The target is VapC, a bacterial ribonuclease of the kind found in toxin-antitoxin systems. Its sequence is: MILDTNAVSALLAGQNGSLHRILDGADQHHLPLPVIAEYQYGLLRLPRPQRLQSLFRRLEADSIVLLPDRTTADVYATVRQELKTKGQPISENDVWIAALSRQFDLEVVSQDAHFDHVPRIRRISW

The starting design is a 65-residue helical minibinder: GNPRQRRRIRALQRKFRKAWHADQDSPSEKTEEDAKEAFDEAEAFYVSQGLDDEFNQFLAEVIMQ

Predicted starting complex, target first:
């Protein structure tokens, strides 16, 4: 499973029995590099980031960090083109997450229905 | 969650979001101080209401916007 931004936010609050049950049903969950980058940037700007940083570090330690590679770039271009053709663009970070999902055949854990527009990936919602 | 608590939380959230985005968009000593003040005020109220987890969730949502 791949955790997108809204799944990470829900986990960091420590409140979501449904989401925890979904994650317990999987062998491994993956944390995409774009999501890590966004959280790290936001944490740098918080006046007192230490509590949230600790929660995020714990989540990261329990995850497989999912890194783009050269193949990811080709999949990214294909996904972006498919969405443009359908007139259903998504954010650039979400295109990277979708590309990783397709490349590694991993479901995306997200409440963002925009992922449903991406062919050949699956979304799990809670 | 009574109506006064919810109203206060919404005001604190709005104040922090505004200060946070101003500091992200055009960082300065003043925007940093405004963001710290808004953060401290929100944190103090949330903690006083036993809403520590809710505060963490709010922060996680803000930094991802």

The site on VapC spans helical residues from T5 to A13, the loop at G14 and Q15, and the stretch from E38 to L55, where hydrophobic side chains lie among arginines R45, R48 and R51. All structures and binding effects here are a model's estimates, not measurements.

The first mutant is Q24H, in binder helix 1, where the glutamine rests against target R45. For binding, the mutation is predicted to be beneficial. The histidine only grazes R45, but a backbone hydrogen bond to that arginine passes from binder D23 to W20, and binder F39 reaches target L46. The gain may come from this reseating. Q24H is kept.

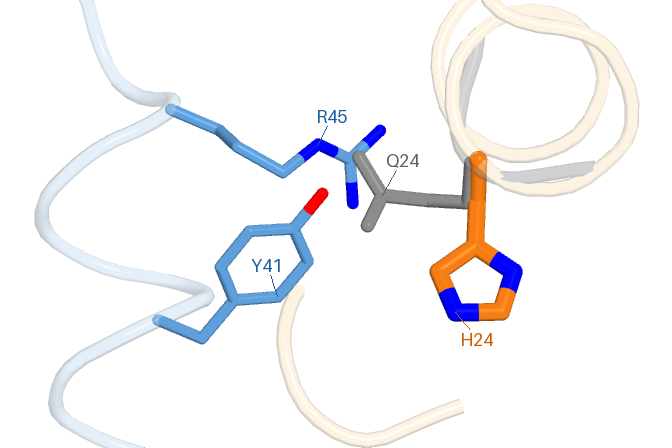
Q24H near target Y41 and R45, with the old binder overlaid on the new pose, the old side chain gray, the new one orange and target residues blue. Throughout, dashed lines are the polar contacts of just the one model drawn; only those that persist from model to model count as bonds in the text.

D53N, in helix 3, replaces an aspartate salt-bridged to target R51. Scoring it suggests essentially unchanged binding. The asparagine hydrogen-bonds to R51, so a neutral partner seems adequate here. The best design so far retains D53.

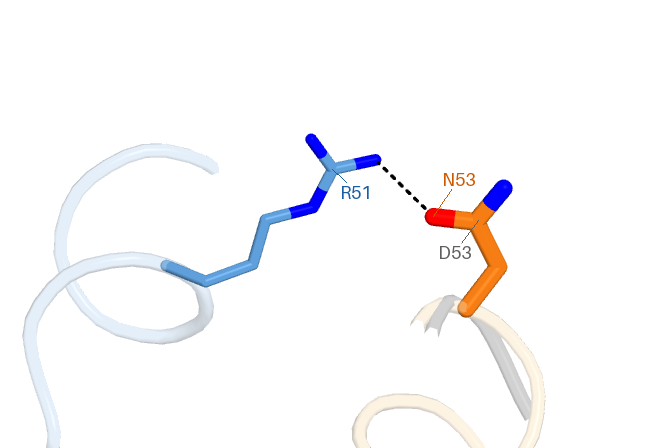
D53N beside target R51.

Q57A shortens a helix 3 side chain lying against target A13. Per the model, it probably enhances recognition of VapC. Alanine still meets A13, and backbone hydrogen bonds appear from binder D52 to target R51 and binder A60 to target Y39. Alanine favors helices and may help this one settle. It is carried forward.

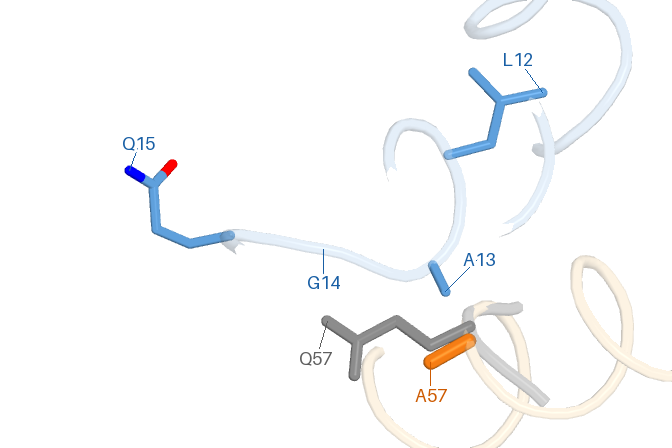
Q57A with target L12, A13, G14 and Q15.

F39Y adds a hydroxyl to the helix 2 ring that sits against target L46, P47 and R48. The computed effect on binding is favorable. Tyrosine preserves that packing and hydrogen-bonds to the R48 backbone, a plausible source of the gain in this pose. F39Y joins the best design so far.

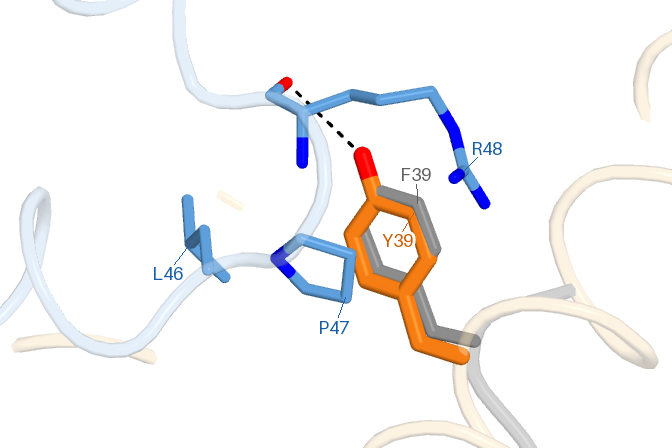
F39Y with target L46, P47 and R48.

L59F alters a helix 3 leucine in light contact with target L46 and L52. The prediction points to much poorer binding. The model cannot place this mutant with confidence, so its contacts are unknown; a rigid ring may simply not fit. L59 stays.

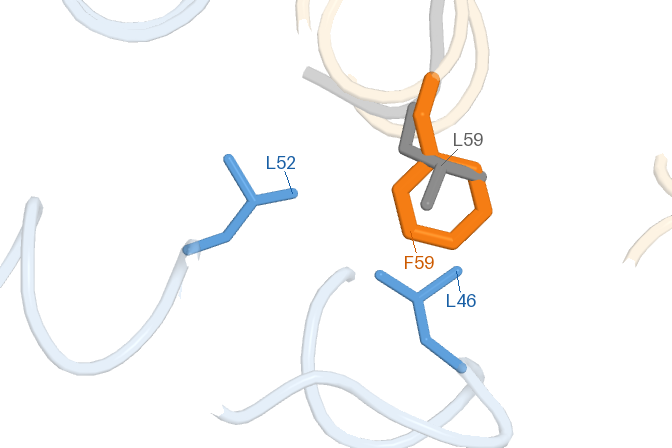
L59F near target L46 and L52.

K36S, in helix 2, removes a positive charge close to target R48. According to the model, it severely impairs recognition. Serine hydrogen-bonds to R48, but binder W20, Y39 and D53 lose contacts with target R45, L46 and R51, respectively. The lysine may help hold the wider arrangement despite the like charges, and it is retained.

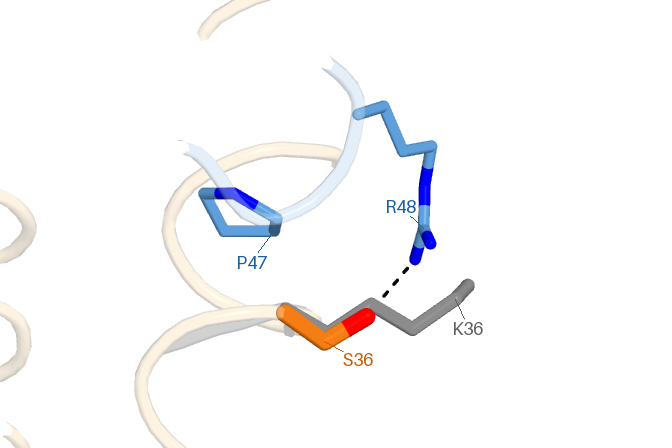
K36S with target P47 and R48, the old binder overlaid on the new pose.

A57V enlarges the binder alanine facing target A13. For binding, this is predicted to be very harmful. Valine still touches A13, but binder A60 no longer does, and binder N56 loses its hydrogen bond to the target L12 backbone. Valine's branching next to the backbone suits helices poorly and may disturb this one. It is dropped.

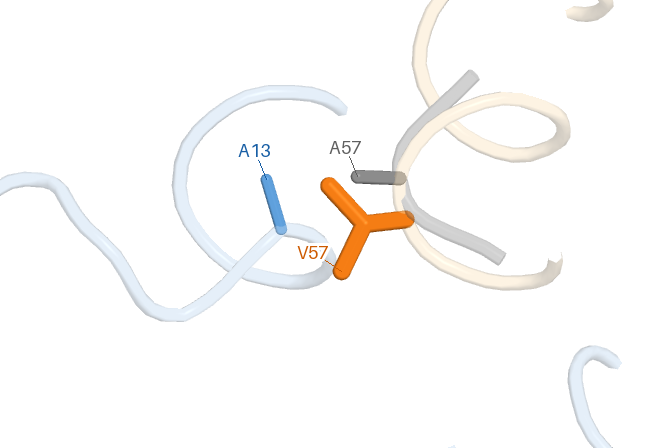
A57V opposite target A13.

A60M changes a helix 3 alanine that contacts target L12 and A13 and makes backbone hydrogen bonds to target S9 and Y39. Scoring suggests far weaker binding. Methionine reaches target S9, L12, Y39 and L52, while those hydrogen bonds and the one from binder N56 to L12 disappear. The added packing apparently fails to compensate in this design, and A60 stays.

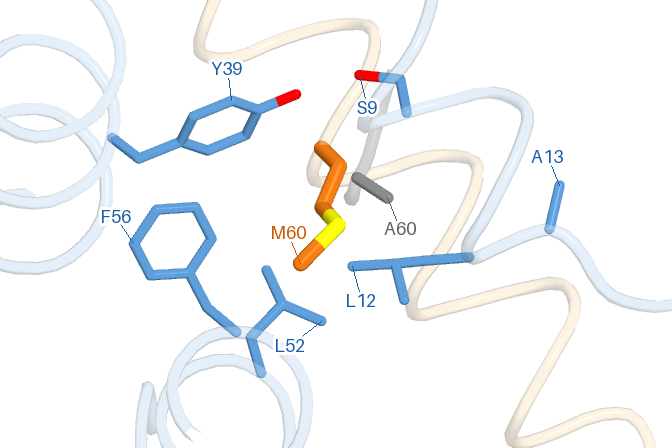
A60M among target S9, L12, A13, Y39, L52 and F56.

H24N replaces the binder histidine that brushes target Y41 and R45. The model suggests recognition is left intact. Asparagine hydrogen-bonds to R45, so either of these compact polar residues seems to serve. H24 remains.

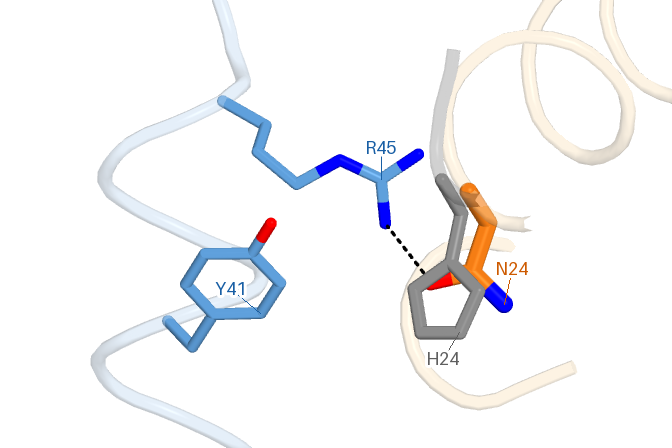
H24N near target Y41 and R45.

D23W/D53N replaces aspartates in helices 1 and 3, salt-bridged to target R45 and R51, respectively. The pair is predicted to benefit binding. W23 lies across target R45, L46 and P47, while N53 just reaches target A13 and G14. Helix 1 also rearranges its contacts, with W20 and H24 hydrogen-bonding to the R45 backbone. Since D53N alone was neutral in an earlier design, the tryptophan's broad packing is the likelier cause. Both mutations are kept.

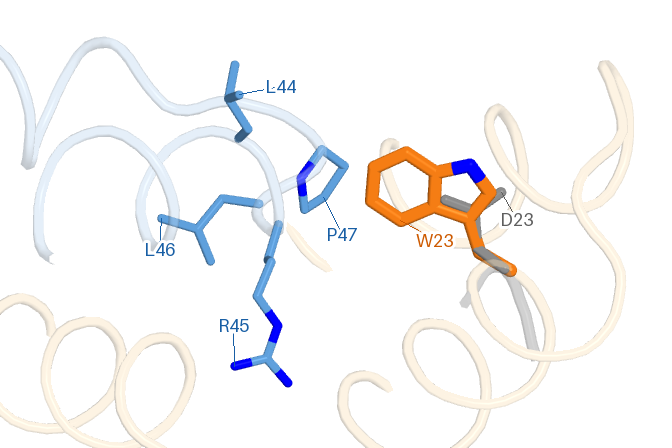
D23W with target L44, R45, L46 and P47, the old binder overlaid on the new pose.

A60L changes the binder alanine that now only skims target S9 and L52. Scoring indicates better binding. Leucine fills the space among target S9, L12, Y39 and L52. Methionine touched the same residues, so contacts alone do not explain the difference. Leucine's shape may fit better, or the shifted pose may leave less to lose. A60L is carried forward.

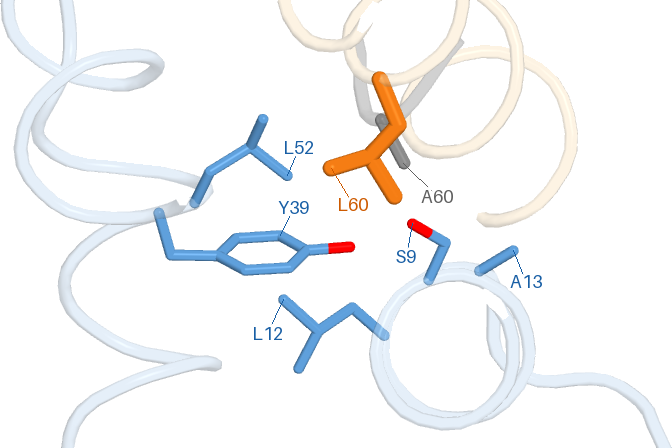
A60L among target S9, L12, A13, Y39 and L52.

E43R reverses the charge of a helix 2 glutamate paired with target R51. Per the model, it probably impairs recognition. The new arginine lies against R51, and binder D52 and F55 lose their contacts with that residue. Charge repulsion is the likely cause, and E43 stays.

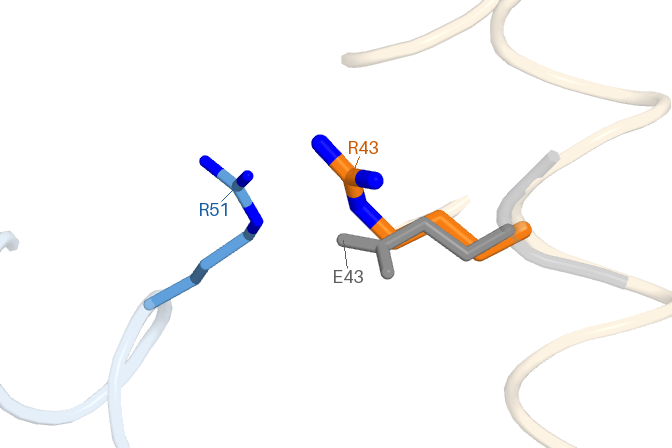
E43R beside target R51.

A57W changes the binder alanine now in marginal contact with target A13 and Q15. Its predicted effect on binding is negligible. Tryptophan rests on target S9 and A13, which suggests that there is room for bulk and that valine's problem was its shape. The best design so far keeps A57.

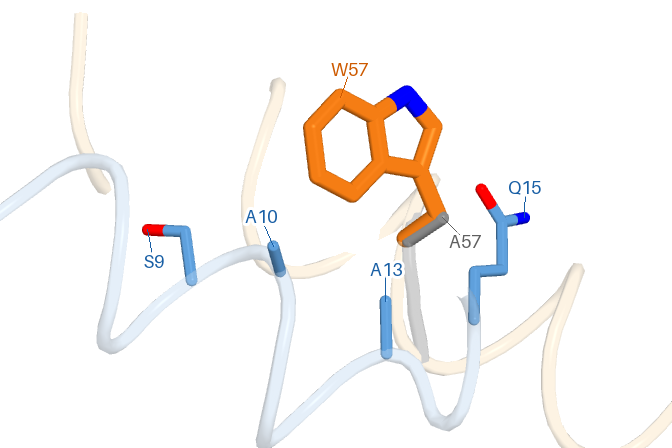
A57W with target S9, A10, A13 and Q15.

L59Q puts a polar side chain in place of the binder leucine now packed against target L52. The computed binding is about the same. Glutamine contacts target L46 instead, and may be flexible enough to adapt where phenylalanine was not. It is not adopted.

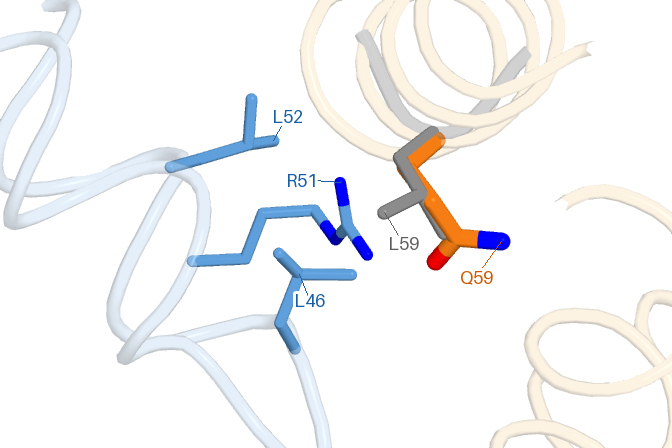
L59Q with target L46, R51 and L52.

L60Y replaces the binder leucine nestled among target S9, L12, Y39 and L52. The model expects it to weaken recognition. Tyrosine loses S9 while keeping the other contacts, and its flat, polar-tipped ring probably matches this hollow less well. L60 stays.

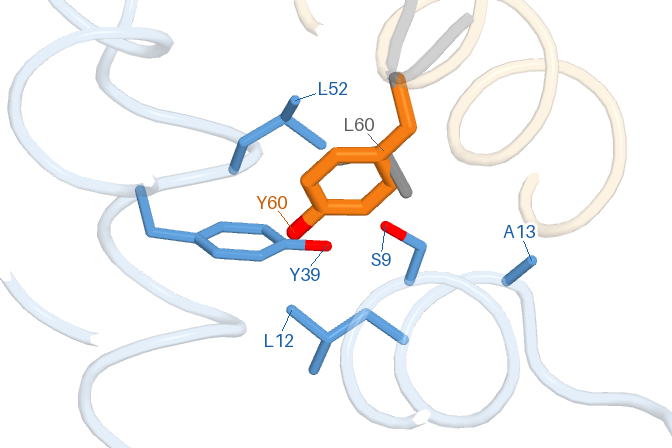
L60Y among target S9, L12, A13, Y39 and L52.

Y39F removes the hydroxyl from the binder ring against target P47 and R48. For binding, this is predicted to be inconsequential. Phenylalanine makes the same contacts. The tyrosine's earlier hydrogen bond is already absent in this pose, which may explain why the hydroxyl no longer matters. The binder keeps Y39.

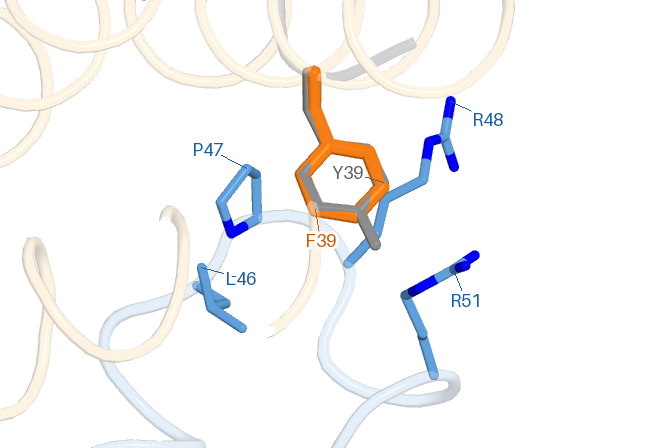
Y39F with target L46, P47, R48 and R51.

I63S shrinks a helix 3 residue that contacts target G42, R45 and L46, with a backbone hydrogen bond to R45. Scoring suggests little change in binding. Serine preserves that bond and still touches G42 and L46, while binder Q65 gains a backbone hydrogen bond to R45. Main-chain placement may count for more than bulk here. I63 is retained.

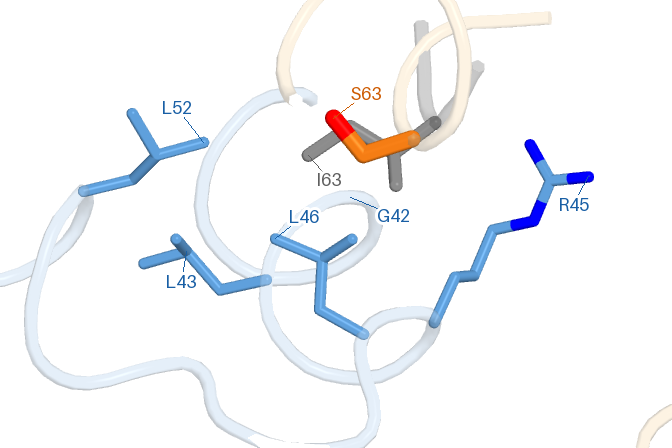
I63S with target G42, L43, R45, L46 and L52.

The best design overall carries D23W/Q24H/F39Y/D53N/Q57A/A60L. It has a confidently modelled interface and is predicted to bind far better than the start. Its sequence is: GNPRQRRRIRALQRKFRKAWHAWHDSPSEKTEEDAKEAYDEAEAFYVSQGLDNEFNAFLLEVIMQ

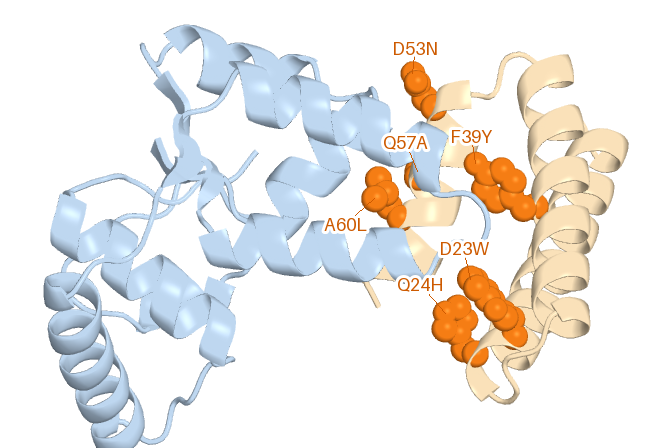
The final complex, with the target pale blue, the binder pale orange and side chains that differ from the start as orange spheres.

Against VapC, the predictions favor aromatic cover over the target's R45 to R48 stretch, supplied by binder F16, W20, W23 and a tyrosine or phenylalanine at 39, with histidine or asparagine at 24. They favor leucine at binder position 60, in the hollow formed by target S9, L12, Y39 and L52, with binder M64 nearby against target E38 and Y39. Acidic partners suit the target's arginines, as in binder D40 facing R48 and E43 and D52 facing R51, although the salt bridges from 23 and 53 appear dispensable.

Binder position 57 tolerates alanine or tryptophan, 59 leucine or glutamine, and 63 isoleucine or serine. The predictions disfavor valine at 57, phenylalanine at 59, methionine or tyrosine at 60, arginine at 43, and trading K36 for serine. Each preference comes from a particular design and may change as the pose shifts.